# Lab notebook: a three-helix face against a proline-rich edge of a COQ10 START domain

The binder covers a greasy, uneven patch on its target, the coenzyme Q-binding COQ10 START domain-containing protein from Cyanophyceae. START-type domains are known for a hydrophobic cavity that holds lipid-like molecules. The patch has two parts: a loop rich in hydrophobic side chains that ends in a serine and a lysine, and a proline-bearing loop that runs into a helix. The binder is an 85-residue minibinder. Structures and outcomes here are all computed by a model that judges the interface, and no experiment has confirmed any of them.

Target sequence: MMVQSSSWRQPNNRPGAKAAPTHRPVEISTEQGQGRQRRILASVEIPRPVEQVWHVLTDYEHLADFIPNLARSRQLPHPHGGIRLEQLGTQCFLSIKFCARVVLDMRELFPQELRFSMVEGDFKEFWGAWRLHPLSQADGTGTRLDYELMVLPLATMPIPLIEQHLCRNLRQNLLAICDRTLVCFDPPS

Starting binder sequence: MSELEKILGEISEDEMKAILKKYPKGALKKKDIEKVVKKLFKKINEEAKNIKEVKEVFRESYKEADEKEQAVILLIAEELFDLLQ

This is the structural model for those sequences.
């Protein structure tokens, strides 16, 4: 269990332990759905074209290389030729070794939308989408990357803790996606 | 330890140290930990809408618990410290 990143114990000053921090604002909000359902929305602006952000998001077998709250992301066989992923979070919830595991079916609408829905996993419902919106600027292009998650936790899960956990992970994950896109596609200085 | 006071407030650091010394983490059975976790999570789902109220559930549960359960509650609070801030 640890919501605090793979980077965490103090910080900022451990030698050799850190990637450069990013300062890009991540907007996160939550809405209560019916009963225990929660809707989580997040957004970040990335100063790269949508196609580059798409490449980062759909590099499914390497997502765990740079997303700090993801211990494993691997493609599974799909019975009908679709895209099926197994993803395992890094944060085991308490010493009872509950690590969020989901098997997701992905639907790609290149380059604007990447939908996901859970086939099996550690939630009752888990589905949503990444949405990529081009930002036009005078001398370049950017992307607003939006994330929407609908989640219904299992009845035994403590809603305020699960919501806080997912929001903290999501903030870190969006910043990591931004950093990865910049590293992968920045021109030589 | 002083960070647990931020969560549990009304309980002295000396009391918490004494409980954890009597029940170090390795002395607690997994079954006992799971029982307290289940009880605490049920109470959170019933009584808390936000992190502030989650902390109040921790405080109330601690006050109602015997020393063994108190040790488990302290371990849970320590493990969840970053979420509870």
């Amino acid at each position: 269990m640890m919501v605090q990143s793979s980077s965490w114990r103090q910080p900022n000053n451990r030698p050799g332990a850190k990637a450069a921090p990013t300062h890009r604002p991540v907007e996160i909000s939550t809405e209560q759905g019916q009963g225990r359902q929660r809707r989580i929305l997040a957004s970040v602006e990335i100063p790269r074209p949508v196609e580059q952000v798409w490449h980062v998001l759909t590099d499914y077998e390497h997502l765990a290389d740079f997303i700090p709250n993801l211990a494993r992301s691997r493609q599974l066989p799909h019975p009908h030729g679709g895209i099926r992923l197994e993803q395992l979070g890094t944060q085991c919830f308490l010493s009872i070794k509950f690590c969020a595991r989901v098997v997701l079916d992905m639907r790609e609408l290149f380059p604007q939308e990447l939908r996901f829905s859970m086939v099996e996993g550690d939630f009752k419902e888990f589905w949503g989408a990444w949405r990529l919106h081009p930002l036009s600027q005078a001398d370049g292009t950017g992307t607003r990357l939006d994330y929407e998650l609908m989640v219904l936790p299992l009845a035994t899960m403590p809603i305020p803790l699960i919501e806080q956990h997912l929001c903290r992970n999501l903030r870190q994950n969006l910043l990591a996606i931004c950093d990865r896109t910049l590293v992968c596609f920045d021109p030589p200085s | 330890m002083s960070e647990l006071e931020k969560i549990l407030g009304e309980i002295s650091e000396d009391e918490m140290k004494a409980i954890l010394k009597k029940y170090p983490k390795g002395a607690l059975k997994k079954k006992d930990i799971e029982k307290v976790v289940k009880k605490l999570f049920k109470k959170i789902n019933e009584e808390a809408k936000n992190i502030k109220e989650v902390k109040e559930v921790f405080r109330e549960s601690y006050k109602e618990a015997d020393e063994k359960e108190q040790a488990v509650i302290l371990l849970i609070a320590e493990e969840l410290f970053d979420l509870l801030q």

On the target, the first loop supplies Phe93, Leu94, Ser95, Ile96 and Lys97; the second supplies Met157 and Pro158, followed by Pro160, Leu161, Gln164, His165 and Arg168 on the helix. Binder helix 3 presents Glu34, Val37, Phe41, Ile44 and Asn45, helix 4 adds Ile51 and Val54, and helix 5 adds Glu79, Leu80, Asp82 and Leu83. Binder Asn45 hydrogen-bonds to target Arg36 and to the target backbone. This starting binder is the first incumbent.

## Design 1: Leu80→Tyr

Binder Leu80, on helix 5, packs against target Phe93 and Leu94. The mutation to tyrosine underperforms the incumbent by a wide margin in silico, so leucine stays. Tyr80 still meets Phe93 and adds Pro158 and Leu161, but the whole binder shifts, and Asn45 loses its hydrogen bonds to the backbone of Met157 and Ile159. The likely reason is size: a bulky ring doesn't fit where leucine did.

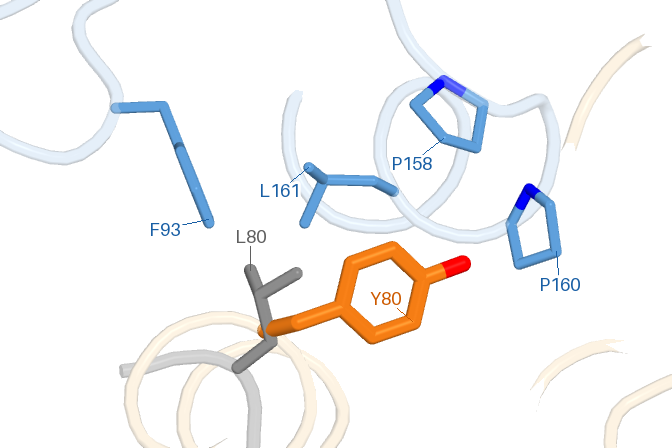
Leu80→Tyr, old side chain gray and new one orange, with target residues Phe93, Pro158, Pro160 and Leu161 in blue and the old binder laid onto the new pose. Only one of the repeated predictions is pictured each time, with dashes for its possible hydrogen bonds; the text follows the consensus of the predictions, so the two can differ.

## Design 2: Ile44→Leu

Binder Ile44, on helix 3, rests on target Pro158 and Pro160. Replacing it with leucine leaves the design far behind the incumbent in silico, and isoleucine is kept. The model no longer finds a placement it trusts, so there are no new contacts to read. Both side chains are hydrophobic and equal in size, differing only in where they branch; the contacts don't explain so large a drop.

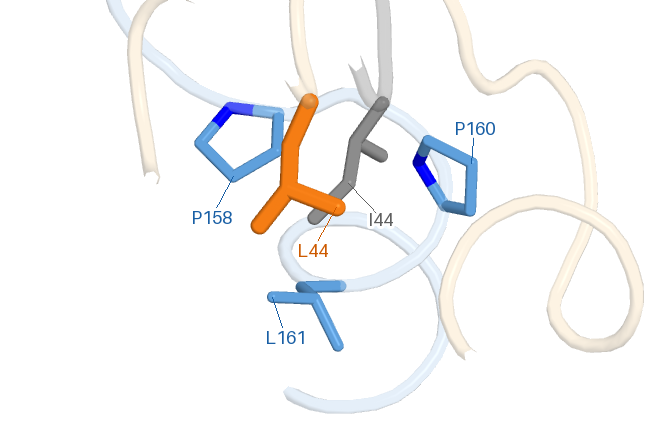
Close-up of Ile44→Leu with target residues Pro158, Pro160 and Leu161.

## Design 3: Ala48→Val

Binder Ala48 lies in the loop between helices 3 and 4, just grazing target Pro160. With valine there, the design underperforms the incumbent in silico, and alanine remains. Val48 now presses on Pro160, while neighboring Val54 loses its own contact with that proline. Lys25 gains Leu94 and Ile51 gains Leu161. Probably the extra bulk displaces good packing instead of adding to it.

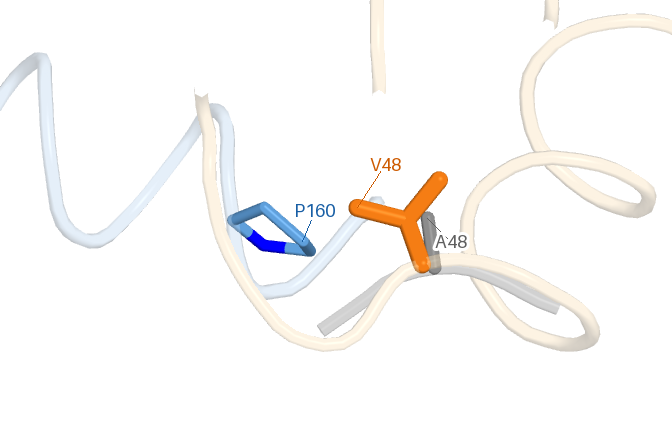
Close-up of Ala48→Val with target residue Pro160.

## Design 4: Ile44→Glu

This mutation returns to binder Ile44 and its seat on target Pro158 and Pro160, this time bringing in a negative charge. In silico it underperforms the incumbent heavily, and isoleucine stays again. No dependable placement emerges, so Glu44 has no contacts to describe. A plausible reason is that a charged carboxylate is poorly suited to a surface of prolines, which offers it no partner.

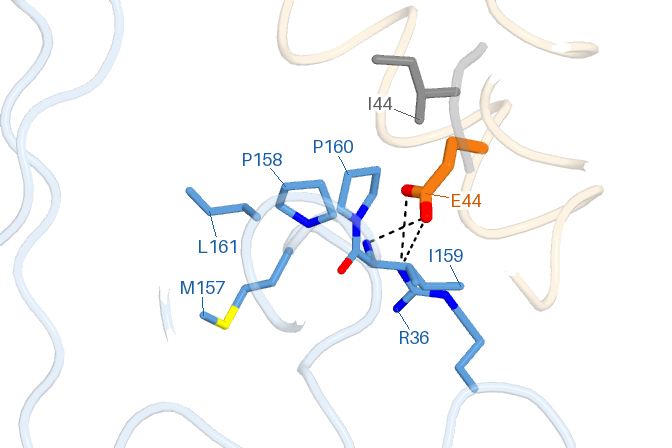
Close-up of Ile44→Glu with target residues Arg36, Met157, Pro158, Ile159, Pro160 and Leu161.

## Design 5: Glu34→His + Val54→Ile + Leu83→Ile

Three binder positions change together. Glu34 packs on target Ile96, Val54 on Pro160 and Leu161, and Leu83 on Gln164 and His165. The incumbent outperforms this combination in silico, so none of the three is carried forward. His34 has only slight contact with Leu94 and Ser95, Ile54 keeps both of its partners, and Ile83 adds Phe98. Elsewhere, Ile44 loses Pro160 and Asn45 loses its bond to the Met157 backbone. The weakened contact at position 34 may contribute, but the trial can't separate the three.

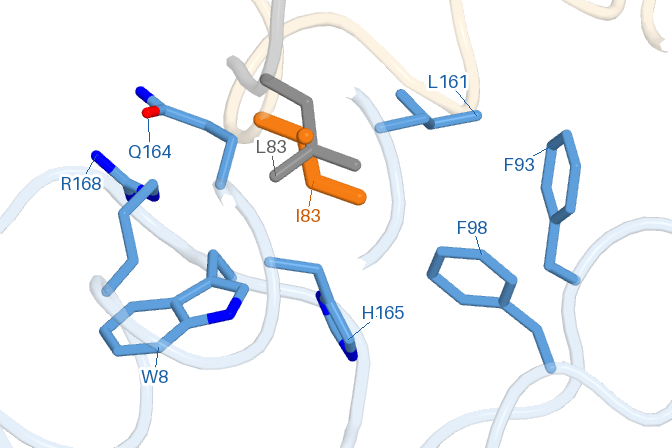
Close-up of Leu83→Ile with target residues Trp8, Phe93, Phe98, Leu161, Gln164, His165 and Arg168.

## Design 6: Glu34→Asp + Asn45→Ala + Ala48→Ile

Binder Glu34 packs on target Ile96, and Ala48 grazes Pro160. Asn45 hydrogen-bonds to Arg36 and to the backbone of Ala155, Met157 and Ile159. Together the mutations underperform the incumbent by a large margin in silico, and all three are dropped. The model gives no trustworthy placement. Alanine can't replace the hydrogen bonds of the asparagine side chain, which is a likely part of the loss, though the other two changes are not ruled out.

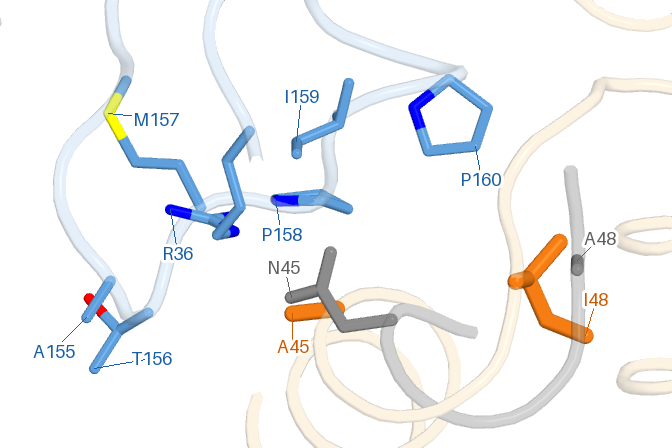
Close-up of Asn45→Ala and Ala48→Ile with target residues Arg36, Ala155, Thr156, Met157, Pro158, Ile159 and Pro160.

## Design 7: Val37→Tyr + Lys49→Gly + Asp82→Trp

Binder Val37 packs on target Ile96, Lys49 sits at the edge of Pro160, and Asp82 makes a hydrogen bond to Arg168 through its own backbone. The combination falls far short of the incumbent in silico, and nothing carries over. Yet Tyr37 gains Phe93, and Trp82 packs on Gln91 and Arg168 while keeping the backbone bond. Against that, Asn45 loses the Met157 backbone and Val54 loses Leu161. These modest losses hardly account for the size of the drop, and no single mutation can be blamed.

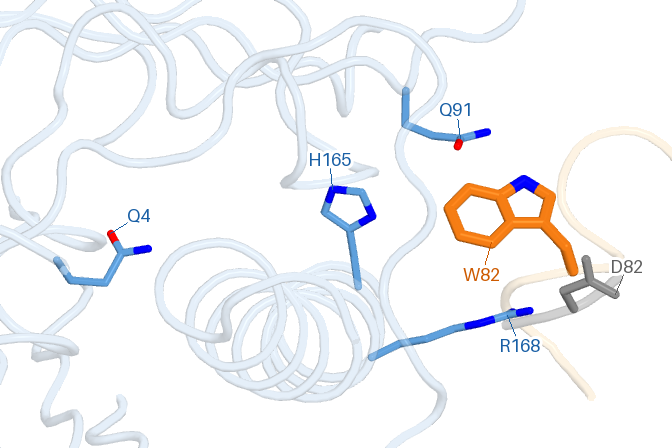
Close-up of Asp82→Trp with target residues Gln4, Gln91, His165 and Arg168.

## Design 8: Glu34→Asp

Binder Glu34, on helix 3, lies against target Ile96. Here the shortening to aspartate is made alone. It outperforms the incumbent in silico and becomes the new incumbent. Asp34 now hydrogen-bonds to Ser95, and binder Phe41 takes up contact with Ile96. The shorter acid probably suits the polar serine, leaving the hydrophobic isoleucine to an aromatic neighbor.

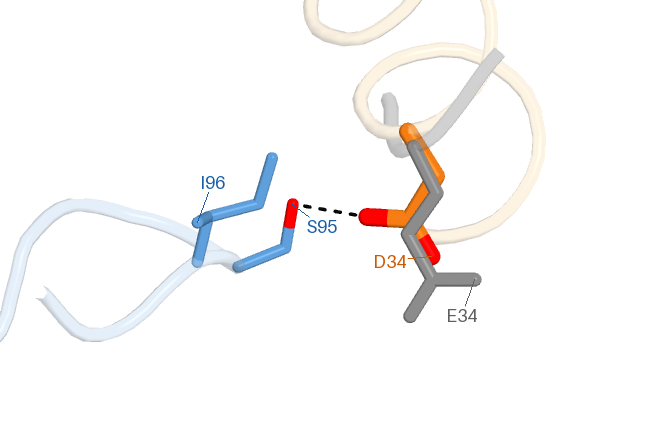
Close-up of Glu34→Asp with target residues Ser95 and Ile96.

## Design 9: Leu83→Ile

Binder Leu83, on helix 5, packs on target Gln164 and His165 and bonds to Gln164 through its backbone. Swapped alone for isoleucine, it performs level with the incumbent in silico, so leucine stays. Ile83 keeps both packing partners and adds Phe98 and Leu161, but the backbone bond is gone. The two effects may roughly cancel.

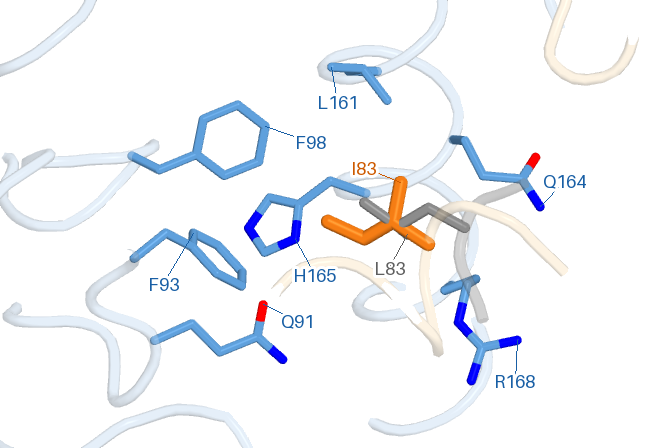
Close-up of Leu83→Ile with target residues Gln91, Phe93, Phe98, Leu161, Gln164, His165 and Arg168.

## Design 10: Ser2→Glu + Val37→Arg + Leu83→Ile

Binder Ser2 has no lasting contact with the target, Val37 packs on Ile96, and Leu83 holds Gln164 and His165. The set neither outperforms nor underperforms the incumbent in silico, and it is not adopted. Glu2 still touches nothing. Arg37 keeps Ile96 but sits near Lys97, a like charge, while Asp34 trades its bond to Ser95 for a salt bridge with Lys97. Ile83 reaches Phe93 and Leu161; Ile44 loses Pro160. Gains and losses may balance.

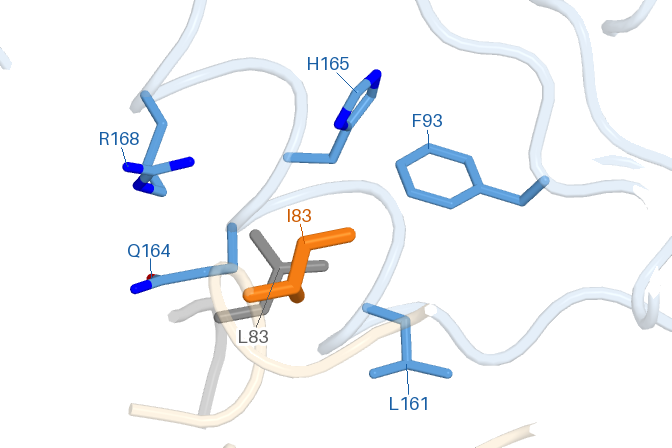
Close-up of Leu83→Ile with target residues Phe93, Leu161, Gln164, His165 and Arg168.

## Design 11: Val37→Arg + Ile44→Met + Leu83→Ile

Binder Val37 packs on target Ile96, Ile44 on Pro158 and Pro160, and Leu83 on Gln164 and His165. This set outperforms the incumbent in silico, and all three mutations carry forward alongside Asp34. Met44 keeps Pro158 only. Arg37, Ile83 and the Asp34 salt bridge with Lys97 look as they did in the previous design. That design lacked Met44 and carried Glu2, which touches nothing, so methionine is the likelier source of the gain. Its contacts don't show why.

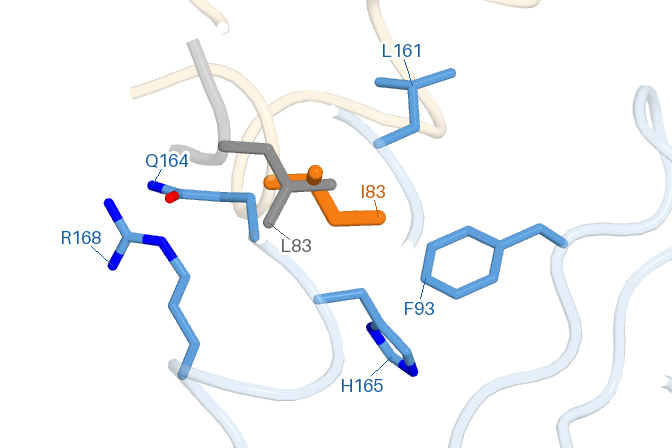
Close-up of Leu83→Ile with target residues Phe93, Leu161, Gln164, His165 and Arg168.

## Design 12: Asp82→Ile

Binder Asp82, on helix 5, hydrogen-bonds to target Arg168 through its backbone. Isoleucine here matches the incumbent in silico, and aspartate is retained. Ile82 packs on Phe93 and Arg168 but no longer makes the backbone bond. New hydrophobic contact probably offsets the lost polar one.

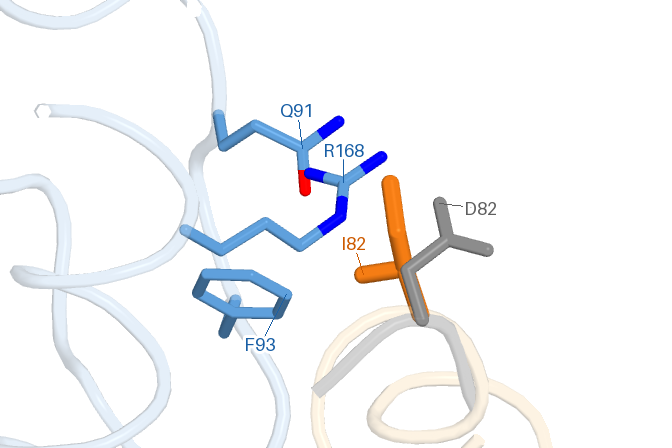
Close-up of Asp82→Ile with target residues Gln91, Phe93 and Arg168.

## Design 13: Lys30→Glu

Binder Lys30, on helix 3, sits close to target Lys97, positive beside positive. Reversing its charge leaves the design on a par with the incumbent in silico, and lysine stays. Glu30 does form a salt bridge with Lys97. Since Asp34 already pairs with that lysine, a second acid may add little.

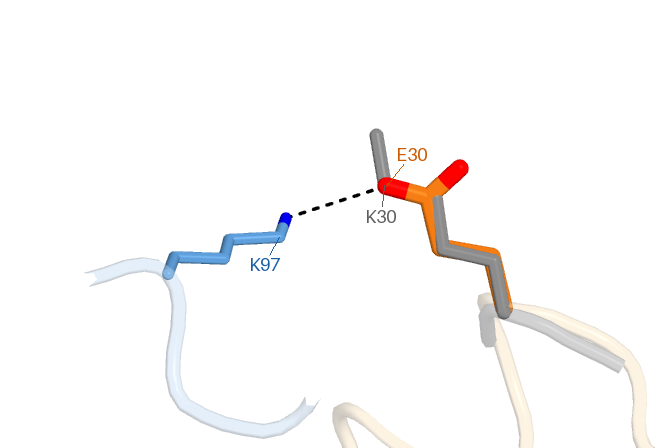
Close-up of Lys30→Glu with target residue Lys97.

## Design 14: Leu80→Phe

Binder Leu80 now packs on target Phe93 and Leu161. Phenylalanine in its place underperforms the incumbent by a wide margin in silico, and leucine is kept. Phe80 holds both contacts and adds Ile96, but Ile33 loses Ser95 and Asp34 loses its salt bridge with Lys97. As with tyrosine, the ring is probably too bulky, costing contacts on helix 3.

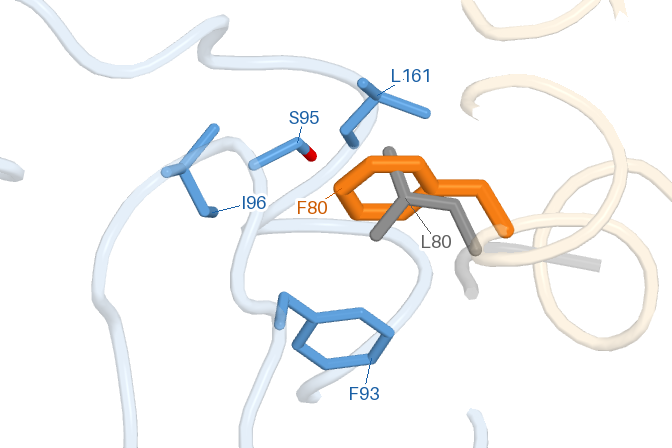
Close-up of Leu80→Phe with target residues Phe93, Ser95, Ile96 and Leu161.

## Design 15: Glu78→Asn

Binder Glu78, on helix 5, has no lasting contact with the target. Asparagine there performs the same as the incumbent in silico, and glutamate remains. Asn78 touches nothing either, which fits the flat result.

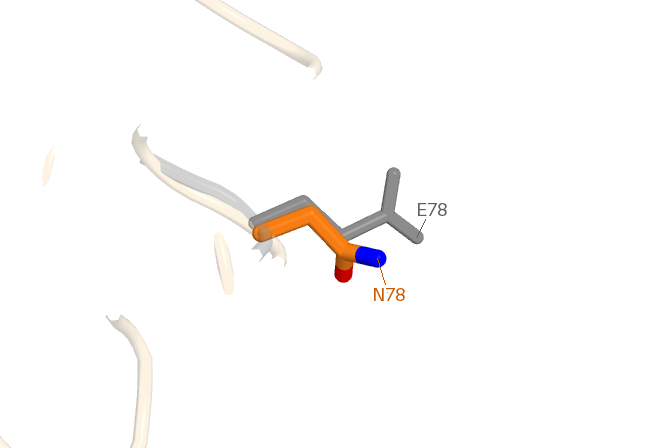
Close-up of Glu78→Asn, with no target residue near enough to be drawn.

## The best design and what this target wants

The best design overall is the incumbent from design 11, which carries Glu34→Asp, Val37→Arg, Ile44→Met and Leu83→Ile. It outperforms the starting binder in silico.

Final binder sequence: MSELEKILGEISEDEMKAILKKYPKGALKKKDIDKVRKKLFKKMNEEAKNIKEVKEVFRESYKEADEKEQAVILLIAEELFDILQ

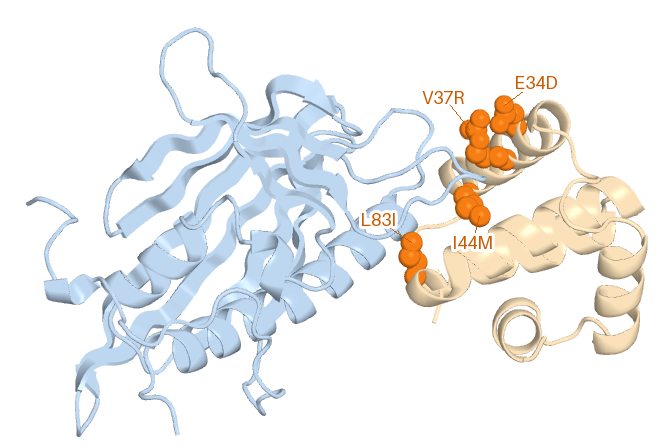
The whole final complex, target pale blue and binder pale orange, with the side chains that differ from the start as orange spheres.

The predictions favor a hydrophobic core with polar contacts around it. Binder position 80 wants leucine, since both aromatic rings tried there cost a great deal. Position 44, facing the prolines, is exacting: leucine and glutamate each fail alone, while methionine succeeds only as part of a set. Position 48 is best kept small. Phe41, never varied, spans Ile96, Met157, Pro158 and Leu161 in the best design.

Among the polar positions, a short acid at 34 is favored, able to reach Ser95 or Lys97. Asn45 looks worth keeping for its bonds to Arg36 and the target backbone, though its loss was tested only in company. Arginine at 37 is tolerated near Lys97, but its own share of the gain is unknown.

Position 83 accepts leucine or isoleucine, and 82 accepts aspartate or isoleucine. Changes at 30 and 78 made no difference. The main things to avoid are added bulk at 80 or 48 and a charge against the prolines; a new contact is no gain if it disturbs its neighbors.